An arginine on a loop, with a long side chain and a positive charge, is the landmark of the site we are looking at today. It belongs to a DUF6429 domain-containing protein, our target, and the binder is an antibody Fv. Every structure and binding outcome here comes from a model, not from a measurement.

Here is the target, which may be one domain of the full protein: MPLDTDKIDDATLALLYLTLHDGCRAWKGHDWDALDRLHAKGLISNPAGRTKSVVFSEEGQQRAKELFEAMFEAKP

And here is our starting antibody: VH: QVQLVESGAEVKKPGSSVKVSCKASGGSFDKHHYSWVRQAPGRGLEWMGRFAPKVSRANYAQNFPGRVTITADKSTSTVYMELRSLTSDDTAVYYCARDTNGGASLVWGQGTMVTVSS VL: AIRMTQSPSTLSASVGDRVTITCRASQTVDEDLAWYQQKPGKAPKLLIYDDDELQSGVPSRFSGSGSGTEFTLTISSLQPDDFATYYCQQTGMPPVWTFGQGTRLEIK

A model of the two together, with the target as the first chain:
């Protein structure tokens, strides 16, 4: 079944925001191909490094926040 | 064996544009990222931007705002860099490079001299 | 954007010397620091990637070290072929990469 990778990447980016720490970092722990595409898009640092986290770019963090709120914020 | 072959030297007038091509051989074009780096005579290396064919997206250095466009043609495995509104300060050798997964530039083109003079 | 500052700008040394070139980042760089050698009229050549990993085919007298904001390239016993200009580059802080300004290594 063909999948929409842009939607997968958006979901992954939103979930990275769930683990935002130290102002601009997020834990790895998602699909490798999605992380690789997010890095290629300039939204996060290289996920292949030895650390357990990635760094958001300014654009990446803003989009992550918007997607996180749109997808997961509980309605009153 | 990977090779990057750039287009020939260019002489341009101020205010015009230049588009340099970089043809990658050796396959796997979609699996790599490609950087453009320039070097003015007697000066250091200046990273201009990169292109990721897999996602068809470029990212640019901030010191070229609105003047650089990096594109690719996947069918010919070619990356292009267009620099607009040229001045004499843009006289430089322009390199393309294929990046490792970590972003370091391992394979380099031969360089394209662009001379901007009136 | 991250600024990368190399020191010294020019270094004079003799064959056989131990040489150290320093690269300082304006903010922390995680694991993605590279070093290049460039000779006149030639494209740069990758020496070290990921801070301290020696690229295939590069002599073992070259080594990289450092982390965070301070990185060094060391040549343990300088050879005639090593007189060149050296650049560091960070690729750890998306979406832009940054070169240092270069260090020219000359024969004393």
């Amino acid at each position: 079944m063909p999948l929409d990778t842009d939607k997968i990447d958006d979901a992954t980016l939103a979930l990275l925001y769930l683990t935002l720490h130290d102002g601009c970092r997020a834990w790895k722990g998602h699909d490798w191909d999605a992380l690789d595409r997010l890095h290629a898009k300039g939204l996060i640092s290289n996920p292949a490094g030895r650390t357990k986290s990635v760094v958001f770019s300014e654009e990446g963090q803003q989009r992550a926040k918007e997607l996180f709120e749109a997808m997961f914020e509980a309605k009153p | 064996q990977v090779q990057l072959v750039e287009s020939g030297a260019e002489v341009k007038k101020p205010g015009s544009s230049v588009k340099v091509s970089c043809k990658a051989s050796g396959g796997s074009f979609d699996k790599h990222h490609y950087s453009w780096v320039r070097q003015a005579p007697g000066r250091g290396l200046e990273w201009m931007g990169r292109f990721a064919p897999k996602v068809s997206r470029a990212n640019y250095a901030q010191n070229f705002p609105g003047r650089v466009t990096i594109t690719a043609d996947k069918s010919t495995s070619t990356v292009y860099m267009e620099l607009r509104s040229l001045t004499s300060d843009d006289t430089a050798v322009y390199y393309c490079a294929r990046d490792t997964n970590g972003g370091a530039s391992l394979v380099w083109g031969q360089g394209t001299m662009v001379t901007v003079s009136s | 954007a991250i600024r990368m500052t190399q020191s010294p700008s020019t270094l004079s040394a003799s064959v056989g010397d131990r040489v150290t070139i320093t690269c300082r980042a304006s903010q922390t760089v995680d694991e993605d620091l590279a070093w290049y050698q460039q000779k006149p009229g030639k494209a740069p050549k990758l020496l070290i990637y990921d801070d301290d990993e020696l690229q295939s085919g590069v002599p073992s007298r070259f080594s990289g070290s450092g982390s965070g904001t301070e990185f060094t390239l060391t040549i343990s016993s300088l050879q005639p072929d090593d007189f060149a200009t050296y650049y560091c580059q960070q690729t750890g802080m998306p979406p832009v990469w940054t070169f240092g300004q270069g260090t020219r290594l000359e024969i004393k």

Numbering runs sequentially along each chain. Antibody residues are marked heavy-chain or light-chain, and all others are the target's. Our landmark, Arg50, faces light-chain CDR-L1. CDR-L3 lies across the stretch from Gly42 to Ser45, while heavy-chain CDR-H1 and CDR-H2 meet the helix running through Asp36 to Lys41. Each round mutates the best design so far, which we call the parent.

We begin with heavy-chain Ala52Ser in CDR-H2, predicted to bind as well as the parent. Alanine rests against Ala40, and serine does too. The added hydroxyl finds no hydrogen bond on the target, and we keep alanine.

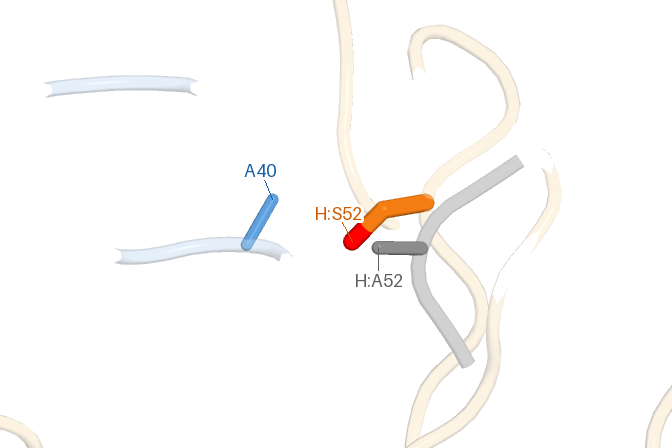
Heavy-chain Ala52Ser beside Ala40, with the old side chain gray, the new one orange and the target blue. Throughout, dashed lines are the polar contacts of just the one model drawn; the text follows the consensus of the predictions, so the two can differ.

With heavy-chain His33Glu in CDR-H1, the modelled grip is about the same. Both side chains touch Ala40, whose methyl group offers nothing to a charge. Histidine stays.

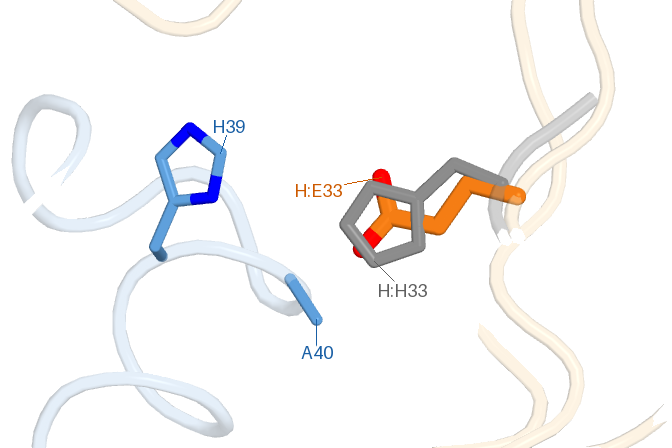
Heavy-chain His33Glu near His39 and Ala40.

Next, light-chain Glu31Asp in CDR-L1: predicted binding is equivalent. Glutamate lies along Gly49, Arg50 and Thr51, hydrogen-bonds to the backbone of the latter two, and forms a salt bridge with Arg50. The shorter aspartate keeps only the salt bridge, which suggests the other contacts add little. The parent is unchanged.

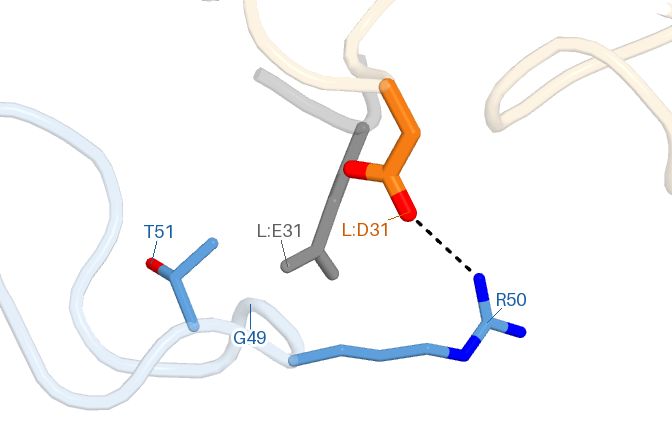
Light-chain Glu31Asp with Gly49, Arg50 and Thr51.

For light-chain Pro95Asn in CDR-L3, computed association is on par with the parent. Asparagine preserves proline's contact with Gly42 and adds a hydrogen bond to its backbone. However, heavy-chain Arg57 loses its backbone hydrogen bond to Lys41 and its salt bridge to Glu59, so gains and losses may cancel. We keep proline.

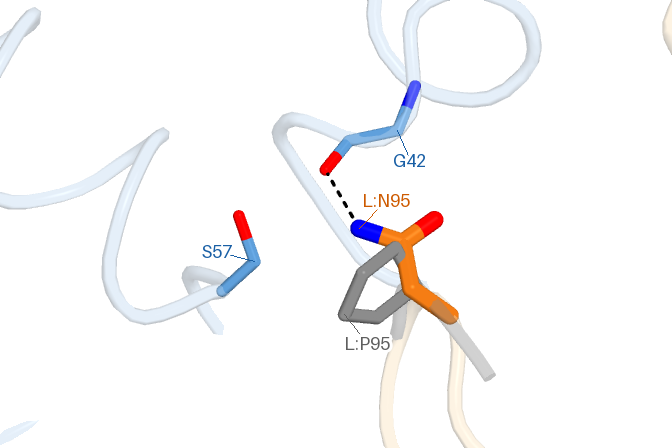
Light-chain Pro95Asn near Gly42 and Ser57.

Heavy-chain Gly103Asp, in CDR-H3, gives a better predicted binder than the parent. Glycine has no lasting contact with the target, whereas aspartate hydrogen-bonds to both His39 and Asn46 and rests against the latter. Both can donate hydrogen bonds to a carboxylate, and this new link apparently outweighs light-chain Glu31 losing its packing against Gly49 and Arg50. This becomes the parent.

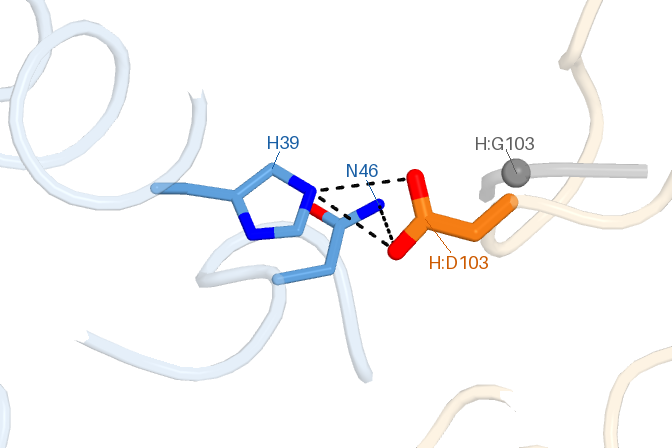
Heavy-chain Gly103Asp with His39 and Asn46.

With light-chain Pro94Phe in CDR-L3, the antibody is expected to grip worse. Proline sits against Ile44, Ser45 and Ser57. Phenylalanine keeps the first two and trades Ser57 for His39 and Gly42. Meanwhile light-chain Met93 leaves Val55, and light-chain Trp97 leaves His39. The large ring probably crowds its neighbours out, so proline stays.

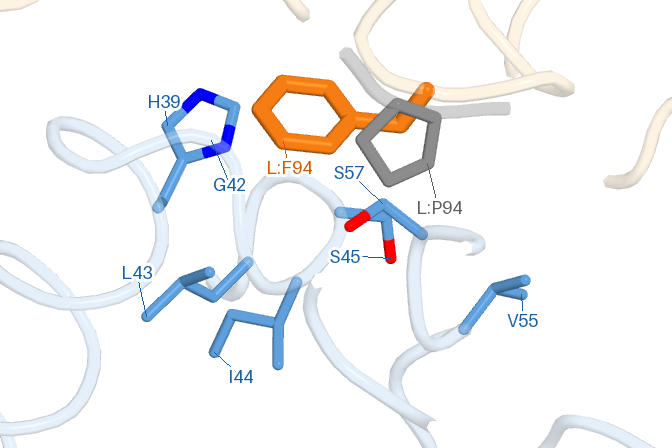
Light-chain Pro94Phe among His39, Gly42, Ile44, Ser45, Val55 and Ser57.

Now heavy-chain Asp103Asn: the prediction matches the parent. The amide loses the hydrogen bond to Asn46 but still touches that residue and still bonds to His39. A short polar side chain therefore seems to matter more here than the charge itself. We continue with aspartate.

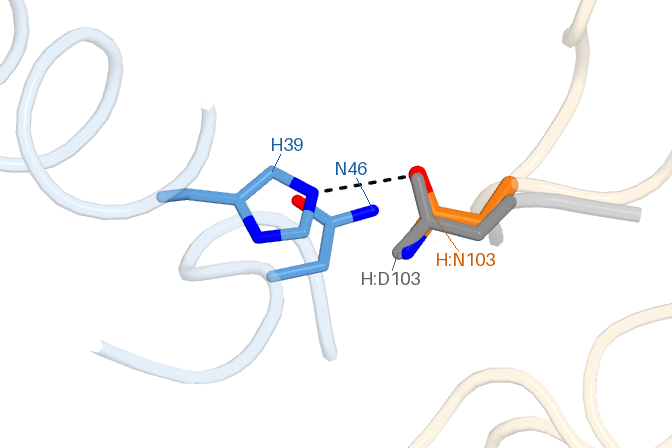
Heavy-chain Asp103Asn with His39 and Asn46.

For light-chain Asp30Glu in CDR-L1, modelled association is level with the parent. Either acid forms a salt bridge with Arg25, on a target strand. Glutamate also lies against that arginine, and light-chain Glu31 gains a hydrogen bond to Thr51, to no evident benefit. Aspartate remains.

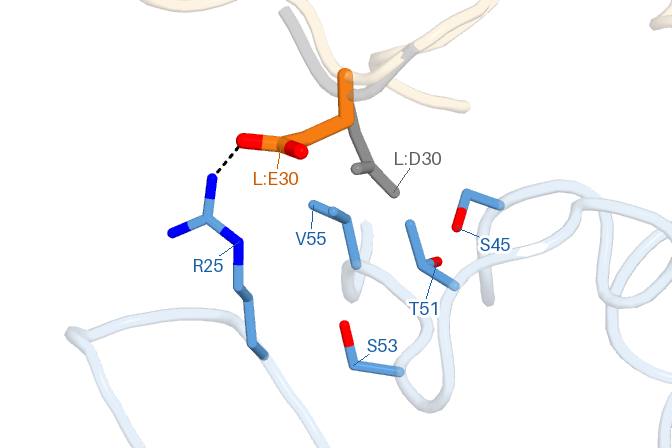
Light-chain Asp30Glu near Arg25, Ser45, Thr51, Ser53 and Val55.

We return to light-chain Glu31Asp, and the variant is predicted to bind better than the parent. Notice the context: in this parent, which carries heavy-chain Asp103, glutamate merely touches Thr51. Aspartate gives up that contact and pairs with Arg50. Earlier the swap preserved an existing salt bridge, and here it supplies a missing one, which may explain the difference. We carry it forward.

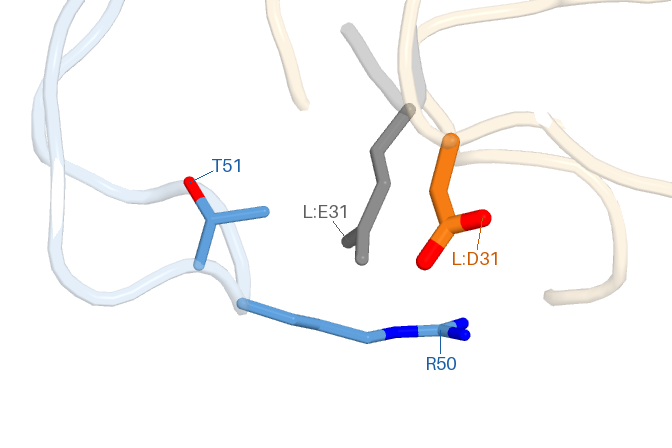
Light-chain Glu31Asp with Arg50 and Thr51.

With heavy-chain Asn101Arg in CDR-H3, the computed grip is much the same. Neither residue engages the target consistently. Heavy-chain Asp103 loses its contacts with Asn46 but retains its bond to His39. Asparagine stays.

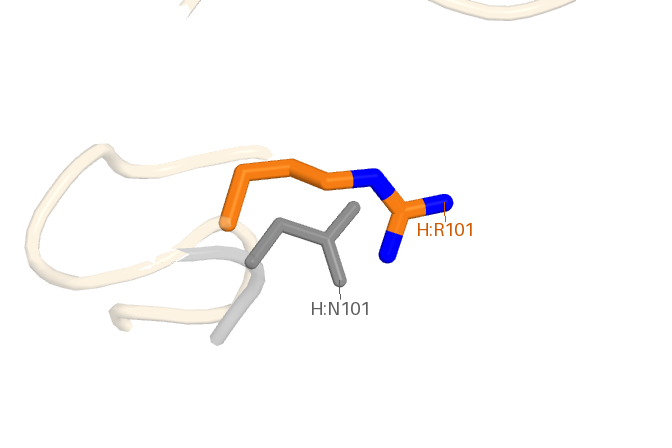
Heavy-chain Asn101Arg, with no target residue close enough to draw.

Then light-chain Gly92Ala in CDR-L3: predicted binding is worse. Both residues only graze Ser45 and Val55, but light-chain Pro95 loses contact with Gly42. Glycine may permit a loop shape that alanine disfavors, although the contacts cannot establish that. We keep glycine.

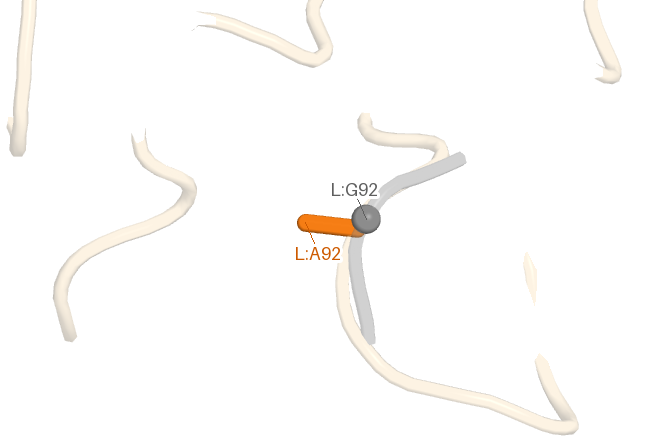
Light-chain Gly92Ala, with no target residue close enough to draw.

For heavy-chain Gly102His in CDR-H3, predicted association is favored over the parent. Glycine just brushes Asn46, and histidine just brushes Asn46 and Ala48. The gains lie elsewhere: the backbone of heavy-chain Asn101 now hydrogen-bonds to Asn46, and heavy-chain Arg57 bonds to the backbone of Lys41. Perhaps replacing a flexible glycine settles the loop. This is our new parent.

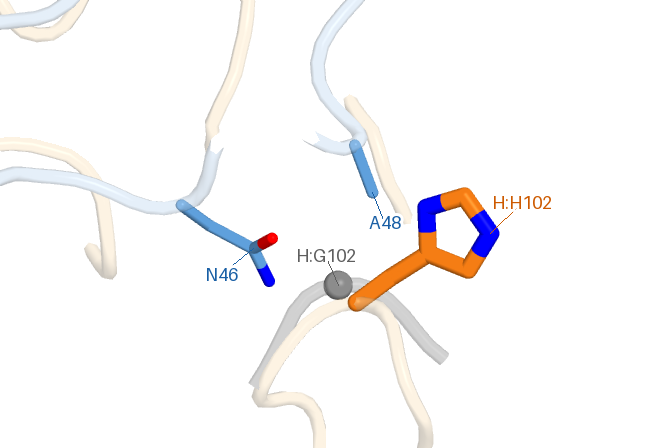
Heavy-chain Gly102His near Asn46 and Ala48.

Light-chain Asp31Glu, a reversion, makes a worse predicted binder than the parent. Aspartate touches Arg50 and forms a salt bridge with it. Glutamate does both, touches Thr51 as well, and hydrogen-bonds to the backbone of each. The contacts do not explain this result, a reminder that more of them need not mean a better design. Aspartate stays.

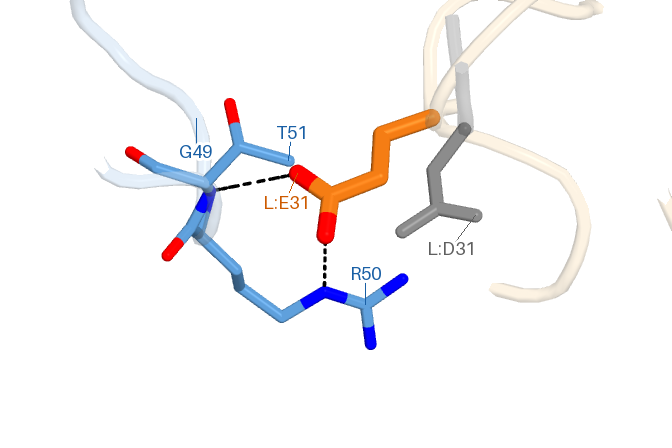
Light-chain Asp31Glu with Gly49, Arg50 and Thr51.

With heavy-chain Asn101Arg on this newer parent, the modelled grip is far worse. Arginine now reaches Trp32 and Asp36, forming a salt bridge with the latter. But the backbone bond from this position to Asn46 disappears, heavy-chain Asp103 loses its hydrogen bonds to both His39 and Asn46, and light-chain Pro95 leaves Gly42. Plausibly, reaching for the helix pulls CDR-H3 out of place. When this mutation was neutral, the His39 bond survived and there was no backbone bond to lose. We keep asparagine.

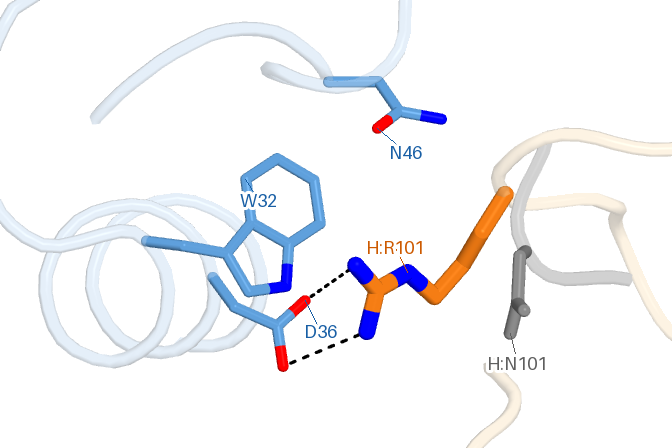
Heavy-chain Asn101Arg with Trp32, Asp36 and Asn46.

Now heavy-chain Ser28Thr in CDR-H1: the computed result is equivalent. Neither small alcohol makes a stable contact with the target. Across the interface, light-chain Glu53 loses a salt bridge to Arg50, at no apparent cost. Serine remains.

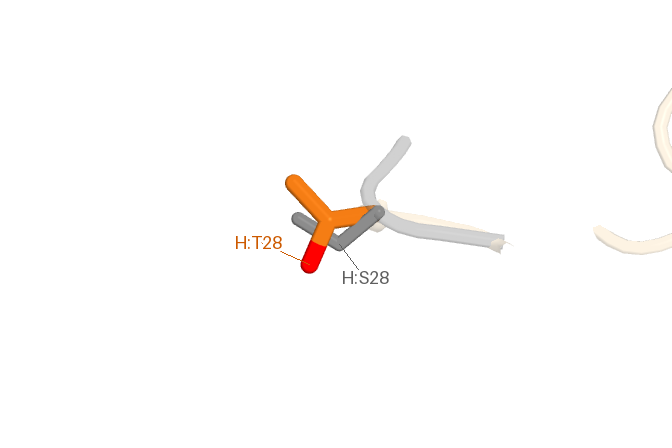
Heavy-chain Ser28Thr, with no target residue close enough to draw.

For light-chain Pro95Asn on the current parent, predicted association is disfavored. Asparagine again keeps the Gly42 contact and adds a backbone hydrogen bond, but this time light-chain Trp97 comes away from His39. On both parents, the new bond comes with losses elsewhere, suggesting that proline's rigid ring helps position the loop. Proline stays.

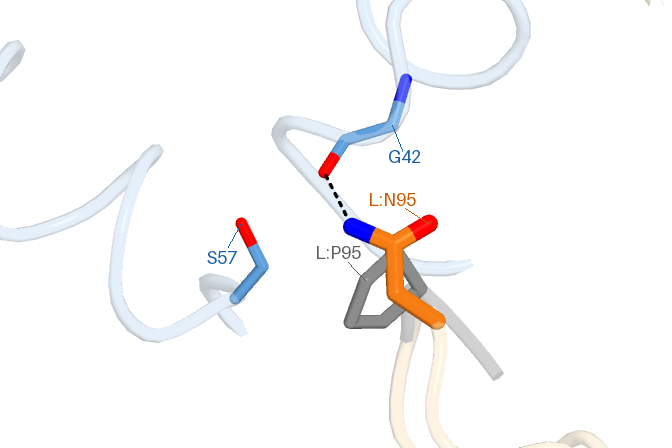
Light-chain Pro95Asn near Gly42 and Ser57.

That leaves our best design, carrying heavy-chain Gly102His + Gly103Asp and light-chain Glu31Asp. It is predicted to bind far better than the starting antibody, and its interface is modelled with confidence.

Here is its sequence: VH: QVQLVESGAEVKKPGSSVKVSCKASGGSFDKHHYSWVRQAPGRGLEWMGRFAPKVSRANYAQNFPGRVTITADKSTSTVYMELRSLTSDDTAVYYCARDTNHDASLVWGQGTMVTVSS VL: AIRMTQSPSTLSASVGDRVTITCRASQTVDDDLAWYQQKPGKAPKLLIYDDDELQSGVPSRFSGSGSGTEFTLTISSLQPDDFATYYCQQTGMPPVWTFGQGTRLEIK

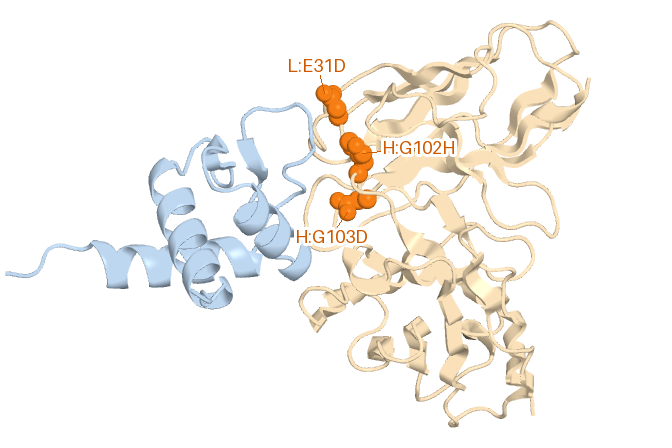
The final complex, with the target pale blue, the antibody pale orange and the side chains that differ from the start as orange spheres.

So what does this target want? The predictions favor acids facing its arginines. Light-chain Asp31, Asp52 and Glu53 surround Arg50, with the shorter acid preferred at position 31 in the later parents, while either acid at light-chain position 30 suits Arg25.

At His39 and Asn46, they favor a short polar side chain at heavy-chain position 103, aspartate or asparagine, with heavy-chain His102 and Asn101 alongside. In CDR-L3, they favor keeping light-chain Gly92, Pro94 and Pro95, with light-chain Met93 on Val55 and light-chain Trp97 on His39. Along the helix, heavy-chain Lys54 pairs with Asp36, heavy-chain Val55 provides nonpolar packing, and heavy-chain Arg57 reaches Lys41 and Glu59, although none of those three was varied. The substitutions tried opposite Ala40 make little difference.

The predictions argue against adding bulk to CDR-L3, and against any new salt bridge or hydrogen bond that comes at the price of the antibody's contacts with His39.